# Mutating a nanobody against the RelE toxin

The target was the addiction module toxin RelE from Burkholderia.

Target sequence: MAIKSIRRKARFQKEYDGLTDELRGQVDDALRDLMSDPIPAGRRFHSLNGFKNPKIYTIDVTSNKAYKISVEIDGTCATLRRVATHREIDRAP

Starting nanobody, numbered sequentially along the chain: EVQLVESGGGLVQTGDSLRLSCAASGSIRHADYLAWFRQAPGKQRELVARVSRDGSTDYADFAKVRFTISRDTAKQTVYLQMSSLRPEDTAVYYCAVKGFLYPYWGQGTQVTVSS

Backbone model:
């Protein structure tokens, strides 16, 4: 079932607002893809092991995989947690 | 964050033409739509024209014949060509760029059309 609505945590908002204009545009494209059915395979959308209550998913932002978004999903509602480098998301999603 | 600066407004007479410009500080190619709105004193802000991501355009009824929106993504600029201006077109005109999550607004440029 495709994502139908987006919510944002304060940390995501702060990180998003701190990005360059080009990176914000790439994040916007990734979010459009997050709402697609199916999500394009190149976005490597998947859940992270070891996270429950809530489950945490990631989606790639840049084609070089340098930036990711972490997401919680409840039904068709996605809550955006963070947008940061892949290292930072891997360390603290 | 995208900053928007409108220019080209001023005092003109009925029947004149004006071209408004909106310069963006950053890329507008990822926007959902680019638009012009206007607000006359004591009235609500209303859409004048927008151009969507797919290139389609949408005009308010009062603007359909007389106004044309266009964009230049290489220059990060949005234009509104206004022709056959009338006193009822008097308003502050605002540029808007709608990102996926939220819109960005300019500070506005005054257009005043005397009879």
């Amino acid at each position: 079932m495709a994502i139908k609505s987006i919510r944002r945590k304060a940390r995501f908002q702060k990180e998003y607002d701190g990005l360059t204009d080009e990176l914000r545009g790439q994040v916007d494209d990734a979010l459009r893809d997050l709402m697609s059915d199916p999500i394009p395979a190149g976005r490597r959308f998947h859940s992270l092991n070891g996270f429950k209550n809530p489950k945490i998913y990631t989606i790639d932002v840049t084609s070089n995989k340098a930036y990711k978004i972490s997401v919680e999903i409840d039904g068709t509602c996605a809550t955006l947690r963070r947008v940061a480098t892949h290292r930072e998301i891997d360390r603290a999603p | 964050e995208v900053q928007l600066v409108e220019s080209g407004g001023g005092l003109v007479q009925t029947g004149d033409s004006l071209r408004l410009s909106c310069a963006a500080s950053g890329s507008i190619r990822h926007a959902d739509y680019l638009a012009w709105f206007r607000q006359a004193p004591g009235k609500q802000r209303e859409l004048v024209a927008r151009v969507s991501r797919d290139g389609s355009t949408d005009y308010a009824d009062f603007a359909k014949v007389r106004f044309t929106i266009s964009r230049d993504t290489a220059k990060q600029t949005v234009y509104l060509q206004m022709s056959s201006l009338r006193p009822e077109d008097t308003a502050v005109y605002y540029c808007a760029v709608k990102g996926f999550l939220y819109p960005y607004w300019g500070q506005g440029t005054q257009v005043t059309v005397s009879s």

All structures and binding changes described here were computed, and none was measured in an experiment.

## Ser27Arg, Arg53Asn and Tyr104Arg

The binder received arginine in place of Ser27 (CDR1), asparagine in place of Arg53 (CDR2) and arginine in place of Tyr104 (CDR3). Ser27 had grazed target Asp21, and Tyr104 target Tyr16 and Arg24. Arg53 had formed a salt bridge with target Asp29 while lying against the like-charged Arg32.

The variant was predicted to bind worse, leaving the starting design as the incumbent. No reliable pose emerged, so the cause was unclear.

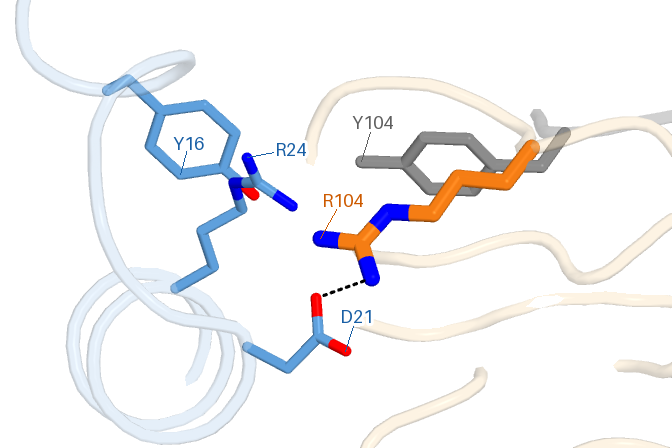
Tyr104Arg beside target Tyr16, Asp21 and Arg24, with the old side chain gray, the new one orange and target residues blue. Dashes in these pictures mark polar contacts in a single prediction; the text counts only contacts that most of the models share.

## Leu101Ile, Pro103Leu and Tyr104Lys

CDR3 took isoleucine in place of Leu101, leucine in place of Pro103 and lysine in place of Tyr104. Leu101 had rested against target Arg8, Tyr16 and Leu31, while Pro103 had no lasting contact and Tyr104 only glancing ones.

Predicted affinity rose sharply, and this variant became the incumbent. Ile101 kept leucine's partners, reached target Phe12 and made a backbone hydrogen bond to Asp28. Lys104 formed a salt bridge with target Asp21, despite the nearby Arg24, while Leu103 stayed off the interface. Binder Tyr102 traded its hydrogen bond to target Asp17 for one to Asp21. A better-seated loop probably explained the gain, though no single mutation could be credited.

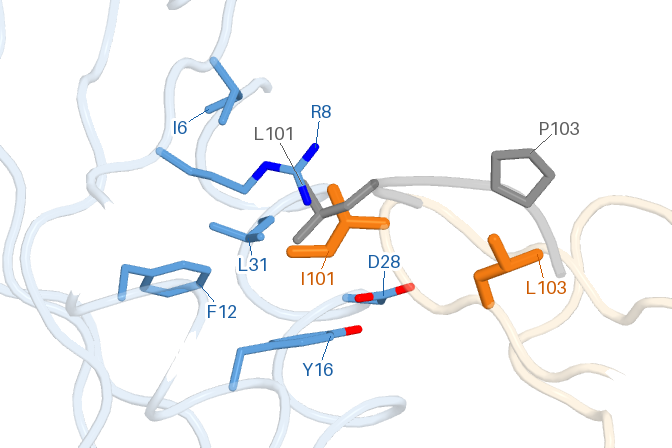
Leu101Ile and Pro103Leu with target Arg8, Phe12, Tyr16, Asp28 and Leu31.

## Arg29Ala, Phe100Ile and Ile101Leu

This variant had alanine in place of Arg29 (CDR1), isoleucine in place of Phe100 (CDR3) and leucine in place of Ile101. Arg29 had paired with target Glu22 and Asp29, and Ile101 held its new contacts. Phe100 had nestled among target Ile6, Asp28, Leu31, Arg32 and Met35, its backbone bonded to Asp28.

The variant underperformed in silico, and the pose shifted. Ala29 made no stable contact, Ile100 no longer reached target Ile6 or Arg32, and the backbone bonds from positions 100 and 101 to Asp28 disappeared. The smaller side chain at 100 may have seated the loop less well.

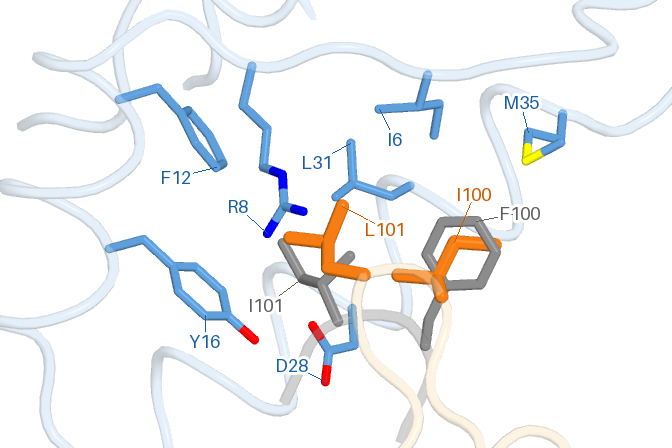
Ile101Leu and Phe100Ile with target Ile6, Phe12, Tyr16, Leu31 and Met35.

## Ile101Ser, Tyr102Asp and Lys104Arg

CDR3 received serine in place of Ile101, aspartate in place of Tyr102 and arginine in place of Lys104. Ile101 had supplied nonpolar packing, and Lys104 the salt bridge to target Asp21. Tyr102 had lain against target Asp21 and Arg24, hydrogen bonding to Asp21 and, through its backbone, to Tyr16 and Asp28.

Predicted affinity fell steeply, with no dependable pose. Small polar residues at 101 and 102 probably buried too little surface.

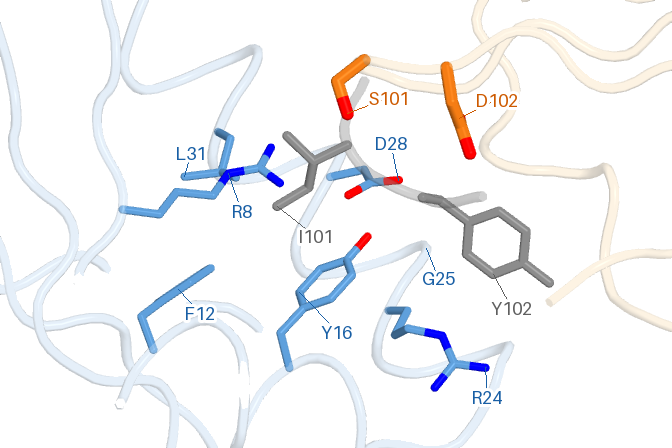
Ile101Ser and Tyr102Asp with target Phe12, Tyr16, Arg24, Asp28 and Leu31.

## His30Thr, Ile101Asp and Tyr102Asn

Here threonine stood in place of His30 (CDR1), aspartate in place of Ile101 and asparagine in place of Tyr102. His30 had touched target Gly25 and made a backbone hydrogen bond to Arg32. The other two had flanked target Tyr16.

The variant came out far behind in the prediction and could not be placed reliably. Burying a carboxylate against target Phe12 and Leu31 would be costly, although the other mutations may also have contributed.

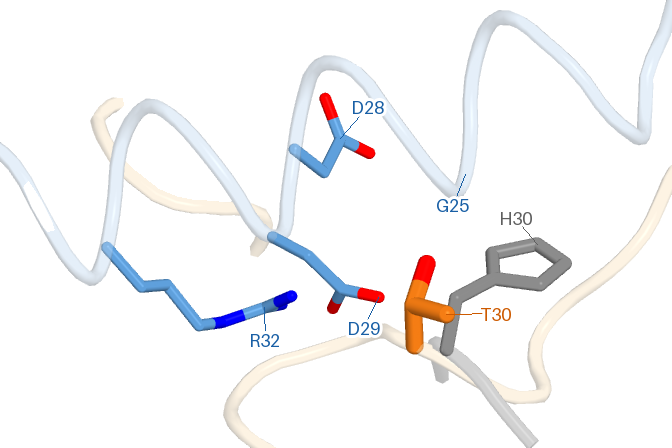
His30Thr with target Gly25, Asp28, Asp29 and Arg32.

## Asp32Glu

The only mutation was glutamate in place of Asp32, a CDR1 residue that had formed a salt bridge with target Arg32.

It was predicted to impair binding severely, and no trustworthy pose was found. Glutamate keeps the charge and adds just one methylene, so the contacts did not explain so large a drop.

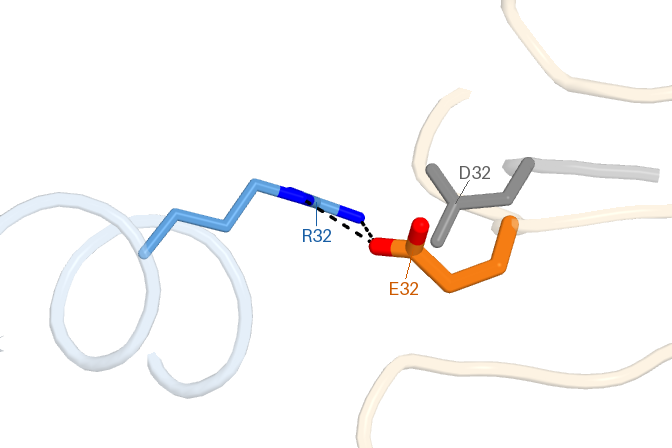
Asp32Glu with target Arg32.

## Asp32Gln, Phe100His and Ile101Tyr

The binder took glutamine in place of Asp32, histidine in place of Phe100 and tyrosine in place of Ile101. Asp32 had paired with target Arg32, and the other two had both contacted target Leu31.

The variant was predicted to bind far worse, its placement uncertain. Lost charge, a more polar ring at 100 and extra bulk at 101 were all plausible causes.

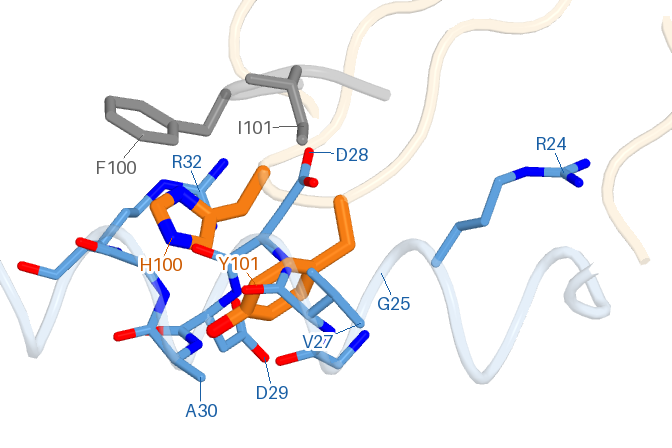
Phe100His and Ile101Tyr, laid onto the incumbent's pose, with target residues Arg24 to Arg32.

## Arg29Pro, Asp32Glu and Leu34Met

CDR1 received proline in place of Arg29, glutamate in place of Asp32 and methionine in place of Leu34. Arg29 had formed salt bridges with target Glu22 and Asp29, and Asp32 with target Arg32. Leu34 had no persistent contact.

The variant outperformed the incumbent in silico and replaced it. Glu32 kept the salt bridge and also lay against target Arg32, while neither Pro29 nor Met34 touched the target steadily. The salt bridges of Arg29 were therefore dispensable here. Since glutamate alone had fared badly, its companions may have shaped the loop to accommodate it.

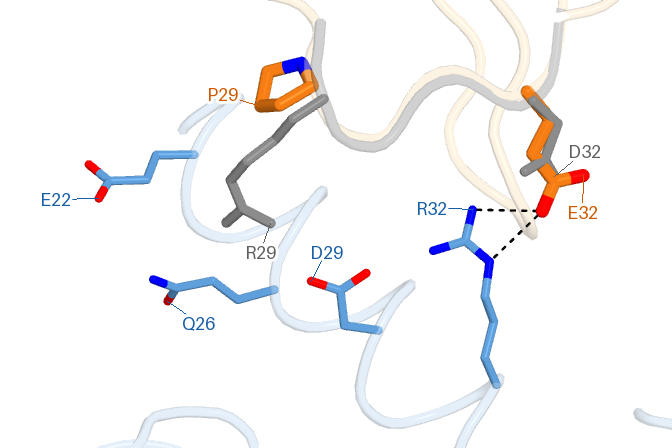
Asp32Glu and Arg29Pro with target Glu22, Gln26, Asp29 and Arg32.

## Arg53Ser

CDR2 took serine in place of Arg53, which by then had no stable contact with the target.

The mutation was predicted to improve binding and was carried forward. Ser53 made no contact either, but CDR1 adjusted: Pro29 took over from His30 against target Gly25, and Glu32 kept only its salt bridge. These changes did not clearly explain the gain, though removing positive charge from the vicinity of target Arg32 may have helped.

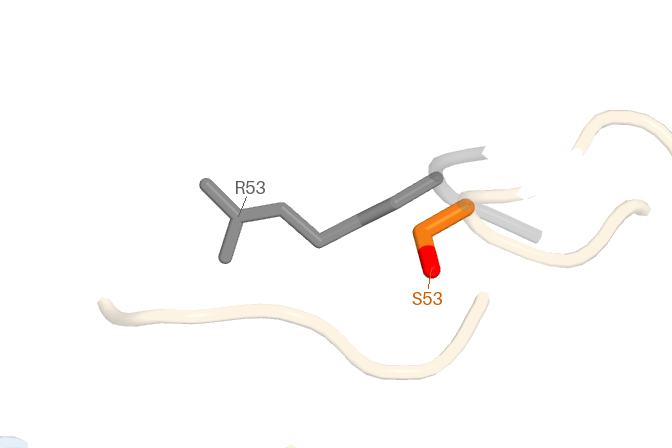
Arg53Ser, with no target residue close enough to be drawn.

## His30Asp, Phe100Gln and Leu103Ser

This variant had aspartate in place of His30, glutamine in place of Phe100 and serine in place of Leu103. His30 had leaned on target Arg32, Phe100 had covered the patch around target Leu31 and Met35, and Leu103 had brushed target Arg24.

Predicted affinity dropped sharply, and no convincing pose remained. A polar amide probably suited the greasy patch poorly, though its effect was not isolated.

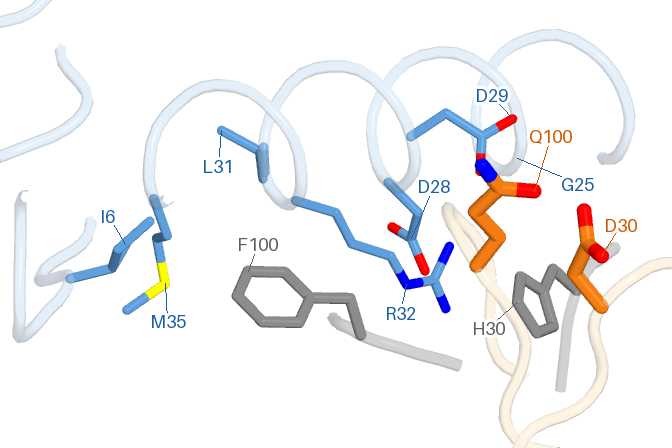
Phe100Gln and His30Asp, laid onto the incumbent's pose, with target Ile6, Asp29, Leu31, Arg32 and Met35.

## Leu103Phe

The binder received phenylalanine in place of Leu103, which had only skimmed target Arg24.

The variant came out behind in the prediction. Phe103 made the same marginal contact, so the ring added no packing, and the contacts left the decline unexplained.

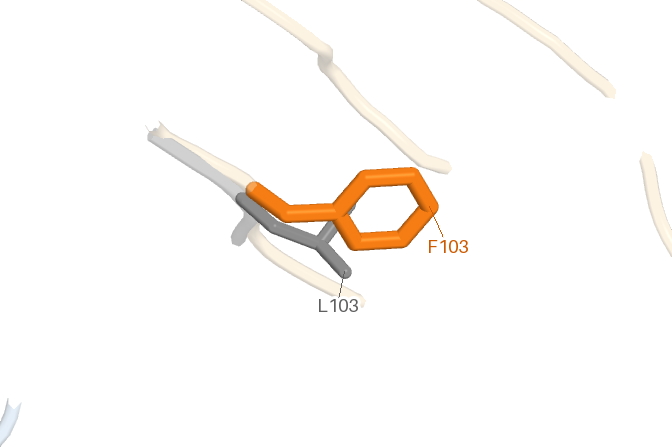
Leu103Phe, with no target residue close enough to be drawn.

## Phe100Leu

CDR3 took leucine in place of Phe100, which had spanned target Ile6, Asp28, Leu31, Arg32 and Met35.

The variant was predicted to bind much worse and had no reliable pose. Leucine is also nonpolar, so the site probably needed the size and flat face of the phenyl ring.

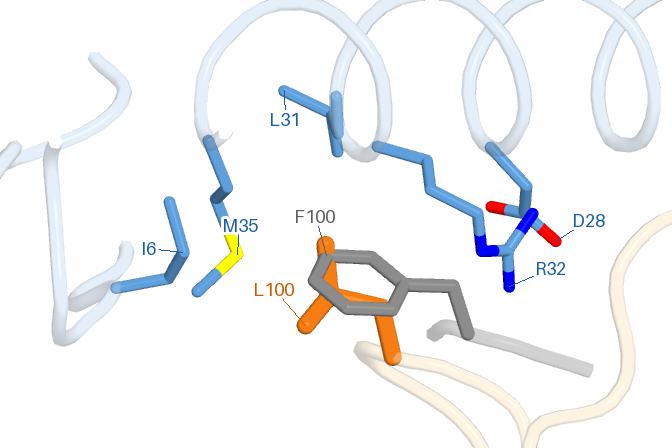
Phe100Leu with target Ile6, Asp28, Leu31, Arg32 and Met35.

## Ile101Val

The mutation was valine in place of Ile101, which had sat among target Arg8, Phe12, Tyr16 and Leu31.

Predicted affinity fell heavily, and the pose became uncertain. Valine keeps the beta branch but is one carbon shorter, suggesting that it left this pocket underfilled.

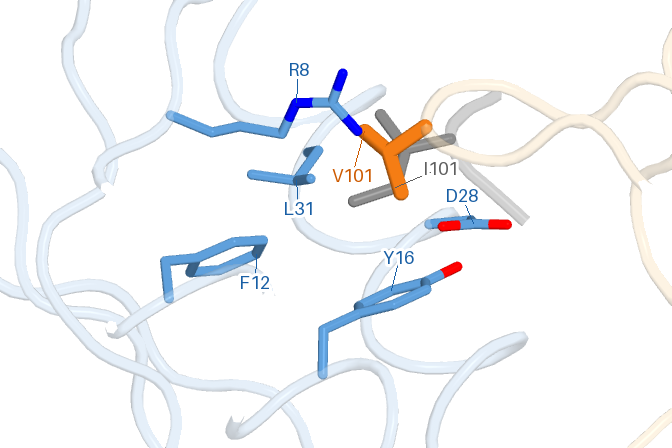
Ile101Val with target Arg8, Phe12, Tyr16, Asp28 and Leu31.

## Pro29Arg, Glu32Asp and Ile101Leu

Three starting residues returned: arginine in place of Pro29, aspartate in place of Glu32 and leucine in place of Ile101. Pro29 had touched target Gly25, Glu32 had paired with target Arg32, and Ile101 had filled the pocket.

The variant underperformed by a wide margin in silico. Arg29 paired with target Glu22, Asp32 kept the salt bridge, and Leu101 matched isoleucine's contacts. However, binder Tyr102 lost its hold on target Tyr16 and Asp21, which may have mattered more.

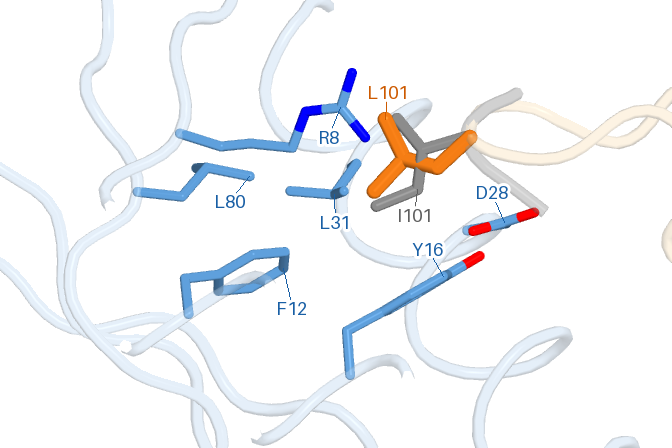
Ile101Leu with target Arg8, Phe12, Tyr16, Leu31 and Leu80.

## Tyr102Asp

CDR3 received aspartate in place of Tyr102, which had lain along target Asp21 and Arg24 and hydrogen bonded to Asp21.

This was predicted to impair binding greatly, leaving no credible pose. Aspartate removed the ring and probably brought negative charge too near target Asp21 and Asp28.

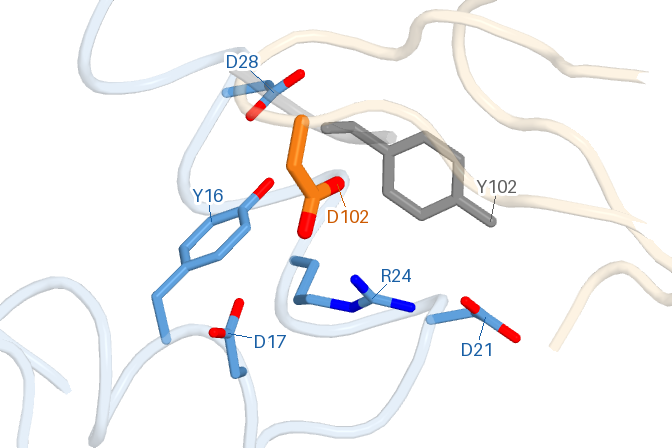
Tyr102Asp, laid onto the incumbent's pose, with target Tyr16, Asp21, Arg24 and Asp28.

## Tyr102Trp

The same position took tryptophan in place of Tyr102, whose ring had rested against target Asp21 and Arg24.

The variant came out far behind in the prediction, without a dependable placement. Aromaticity was apparently insufficient, as the indole is bulkier and lacks the hydroxyl suited to target Asp21.

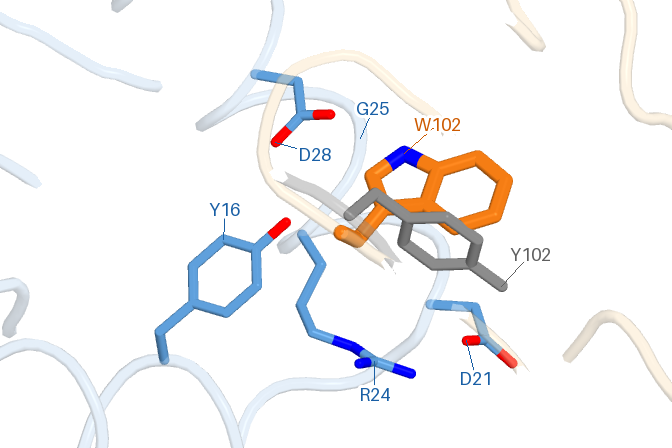
Tyr102Trp, laid onto the incumbent's pose, with target Tyr16, Asp21, Arg24 and Asp28.

## Pro29Ser, Met34Leu and Ile101Tyr

The binder had serine in place of Pro29, leucine in place of Met34 and tyrosine in place of Ile101. Pro29 had met target Gly25, Met34 had no steady partner, and Ile101 had occupied the pocket by target Phe12.

Predicted affinity fell a long way, and no pose was reliable. Tyrosine may have overfilled the pocket, but the CDR1 mutations could also have been responsible.

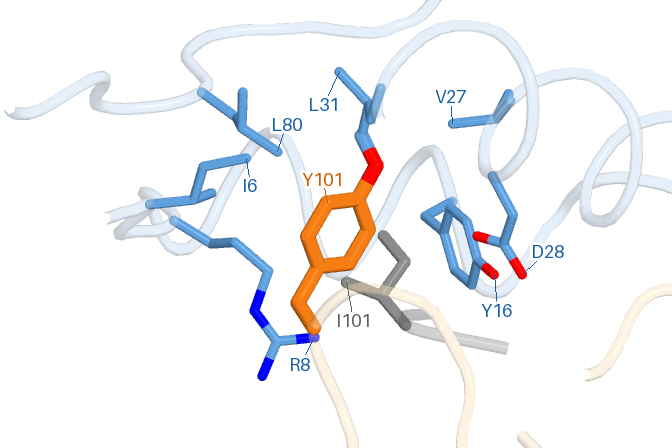
Ile101Tyr with target Ile6, Arg8, Tyr16, Asp28 and Leu31.

## Tyr102Leu

The mutation was leucine in place of Tyr102, which had both packed against and hydrogen bonded to target Asp21.

The variant was predicted to bind far worse and could not be positioned with confidence. Together with aspartate and tryptophan, leucine suggested that the site needed tyrosine's combination of ring and hydroxyl.

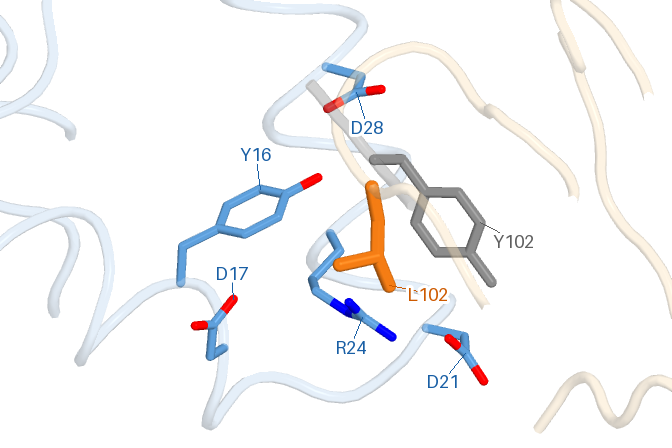
Tyr102Leu, laid onto the incumbent's pose, with target Tyr16, Asp21, Arg24 and Asp28.

## Pro29Tyr, Ile101Leu and Lys104Tyr

This variant had tyrosine in place of Pro29, leucine in place of Ile101 and tyrosine in place of Lys104. Pro29 had touched target Gly25, Ile101 had filled the pocket, and Lys104 had paired with target Asp21.

It underperformed badly in silico, with no trustworthy pose. Losing the salt bridge and placing a large ring by target Gly25 were both possible causes.

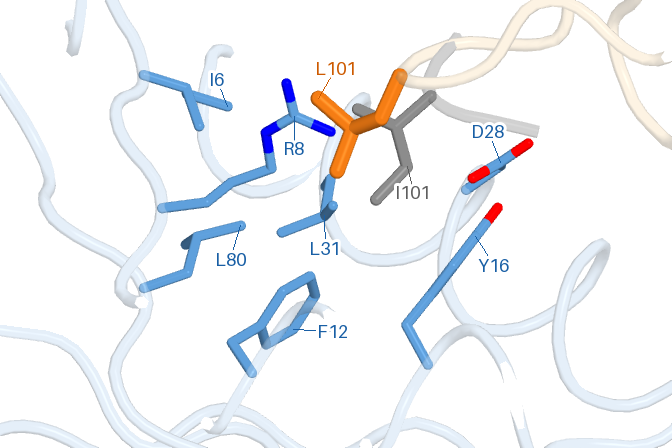
Ile101Leu with target Arg8, Phe12, Tyr16, Leu31 and Leu80.

## What the predictions favored against RelE

The best design was the Arg53Ser variant, which also carried Pro29, Glu32, Met34, Ile101, Leu103 and Lys104. It had a confidently modelled interface and was predicted to bind far better than the start.

Final sequence: EVQLVESGGGLVQTGDSLRLSCAASGSIPHAEYMAWFRQAPGKQRELVARVSSDGSTDYADFAKVRFTISRDTAKQTVYLQMSSLRPEDTAVYYCAVKGFIYLKWGQGTQVTVSS

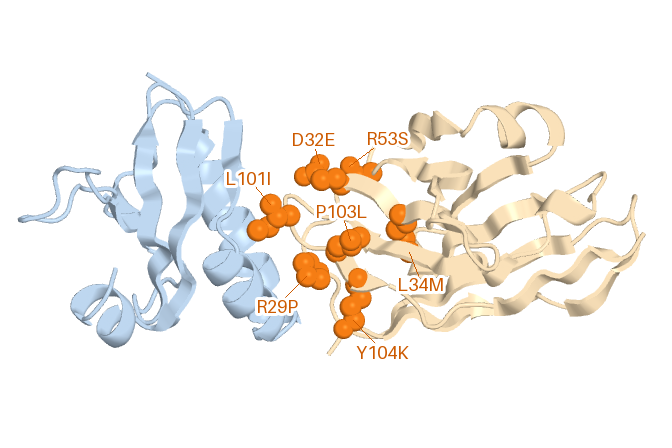
The final complex, with the target pale blue, the binder pale orange and side chains that differ from the start as orange spheres.

CDR3 carried the core of the interface. The predictions favored phenylalanine at binder position 100, against target Ile6, Leu31 and Met35, and isoleucine at 101, among target Arg8, Phe12, Tyr16 and Leu31. At 102 they favored tyrosine, beside target Asp21 and Arg24. All three also bonded to target Asp28 through their backbones, while the binder's Glu1 and Val2 met target Asp21 at the rim.

Around this core, the favored design had lysine at 104 facing target Asp21, and His30 and an acidic residue at 32 facing target Arg32. The support for lysine came only from combined mutations, and glutamate at 32 was favored only alongside Pro29 and Met34. Serine was preferred to arginine at 53, and leucine to phenylalanine at 103.

The changes to avoid, according to the predictions, were those at positions 100 to 102. Every variant that departed from the Phe-Ile-Tyr motif fell behind, even when the substitution was conservative.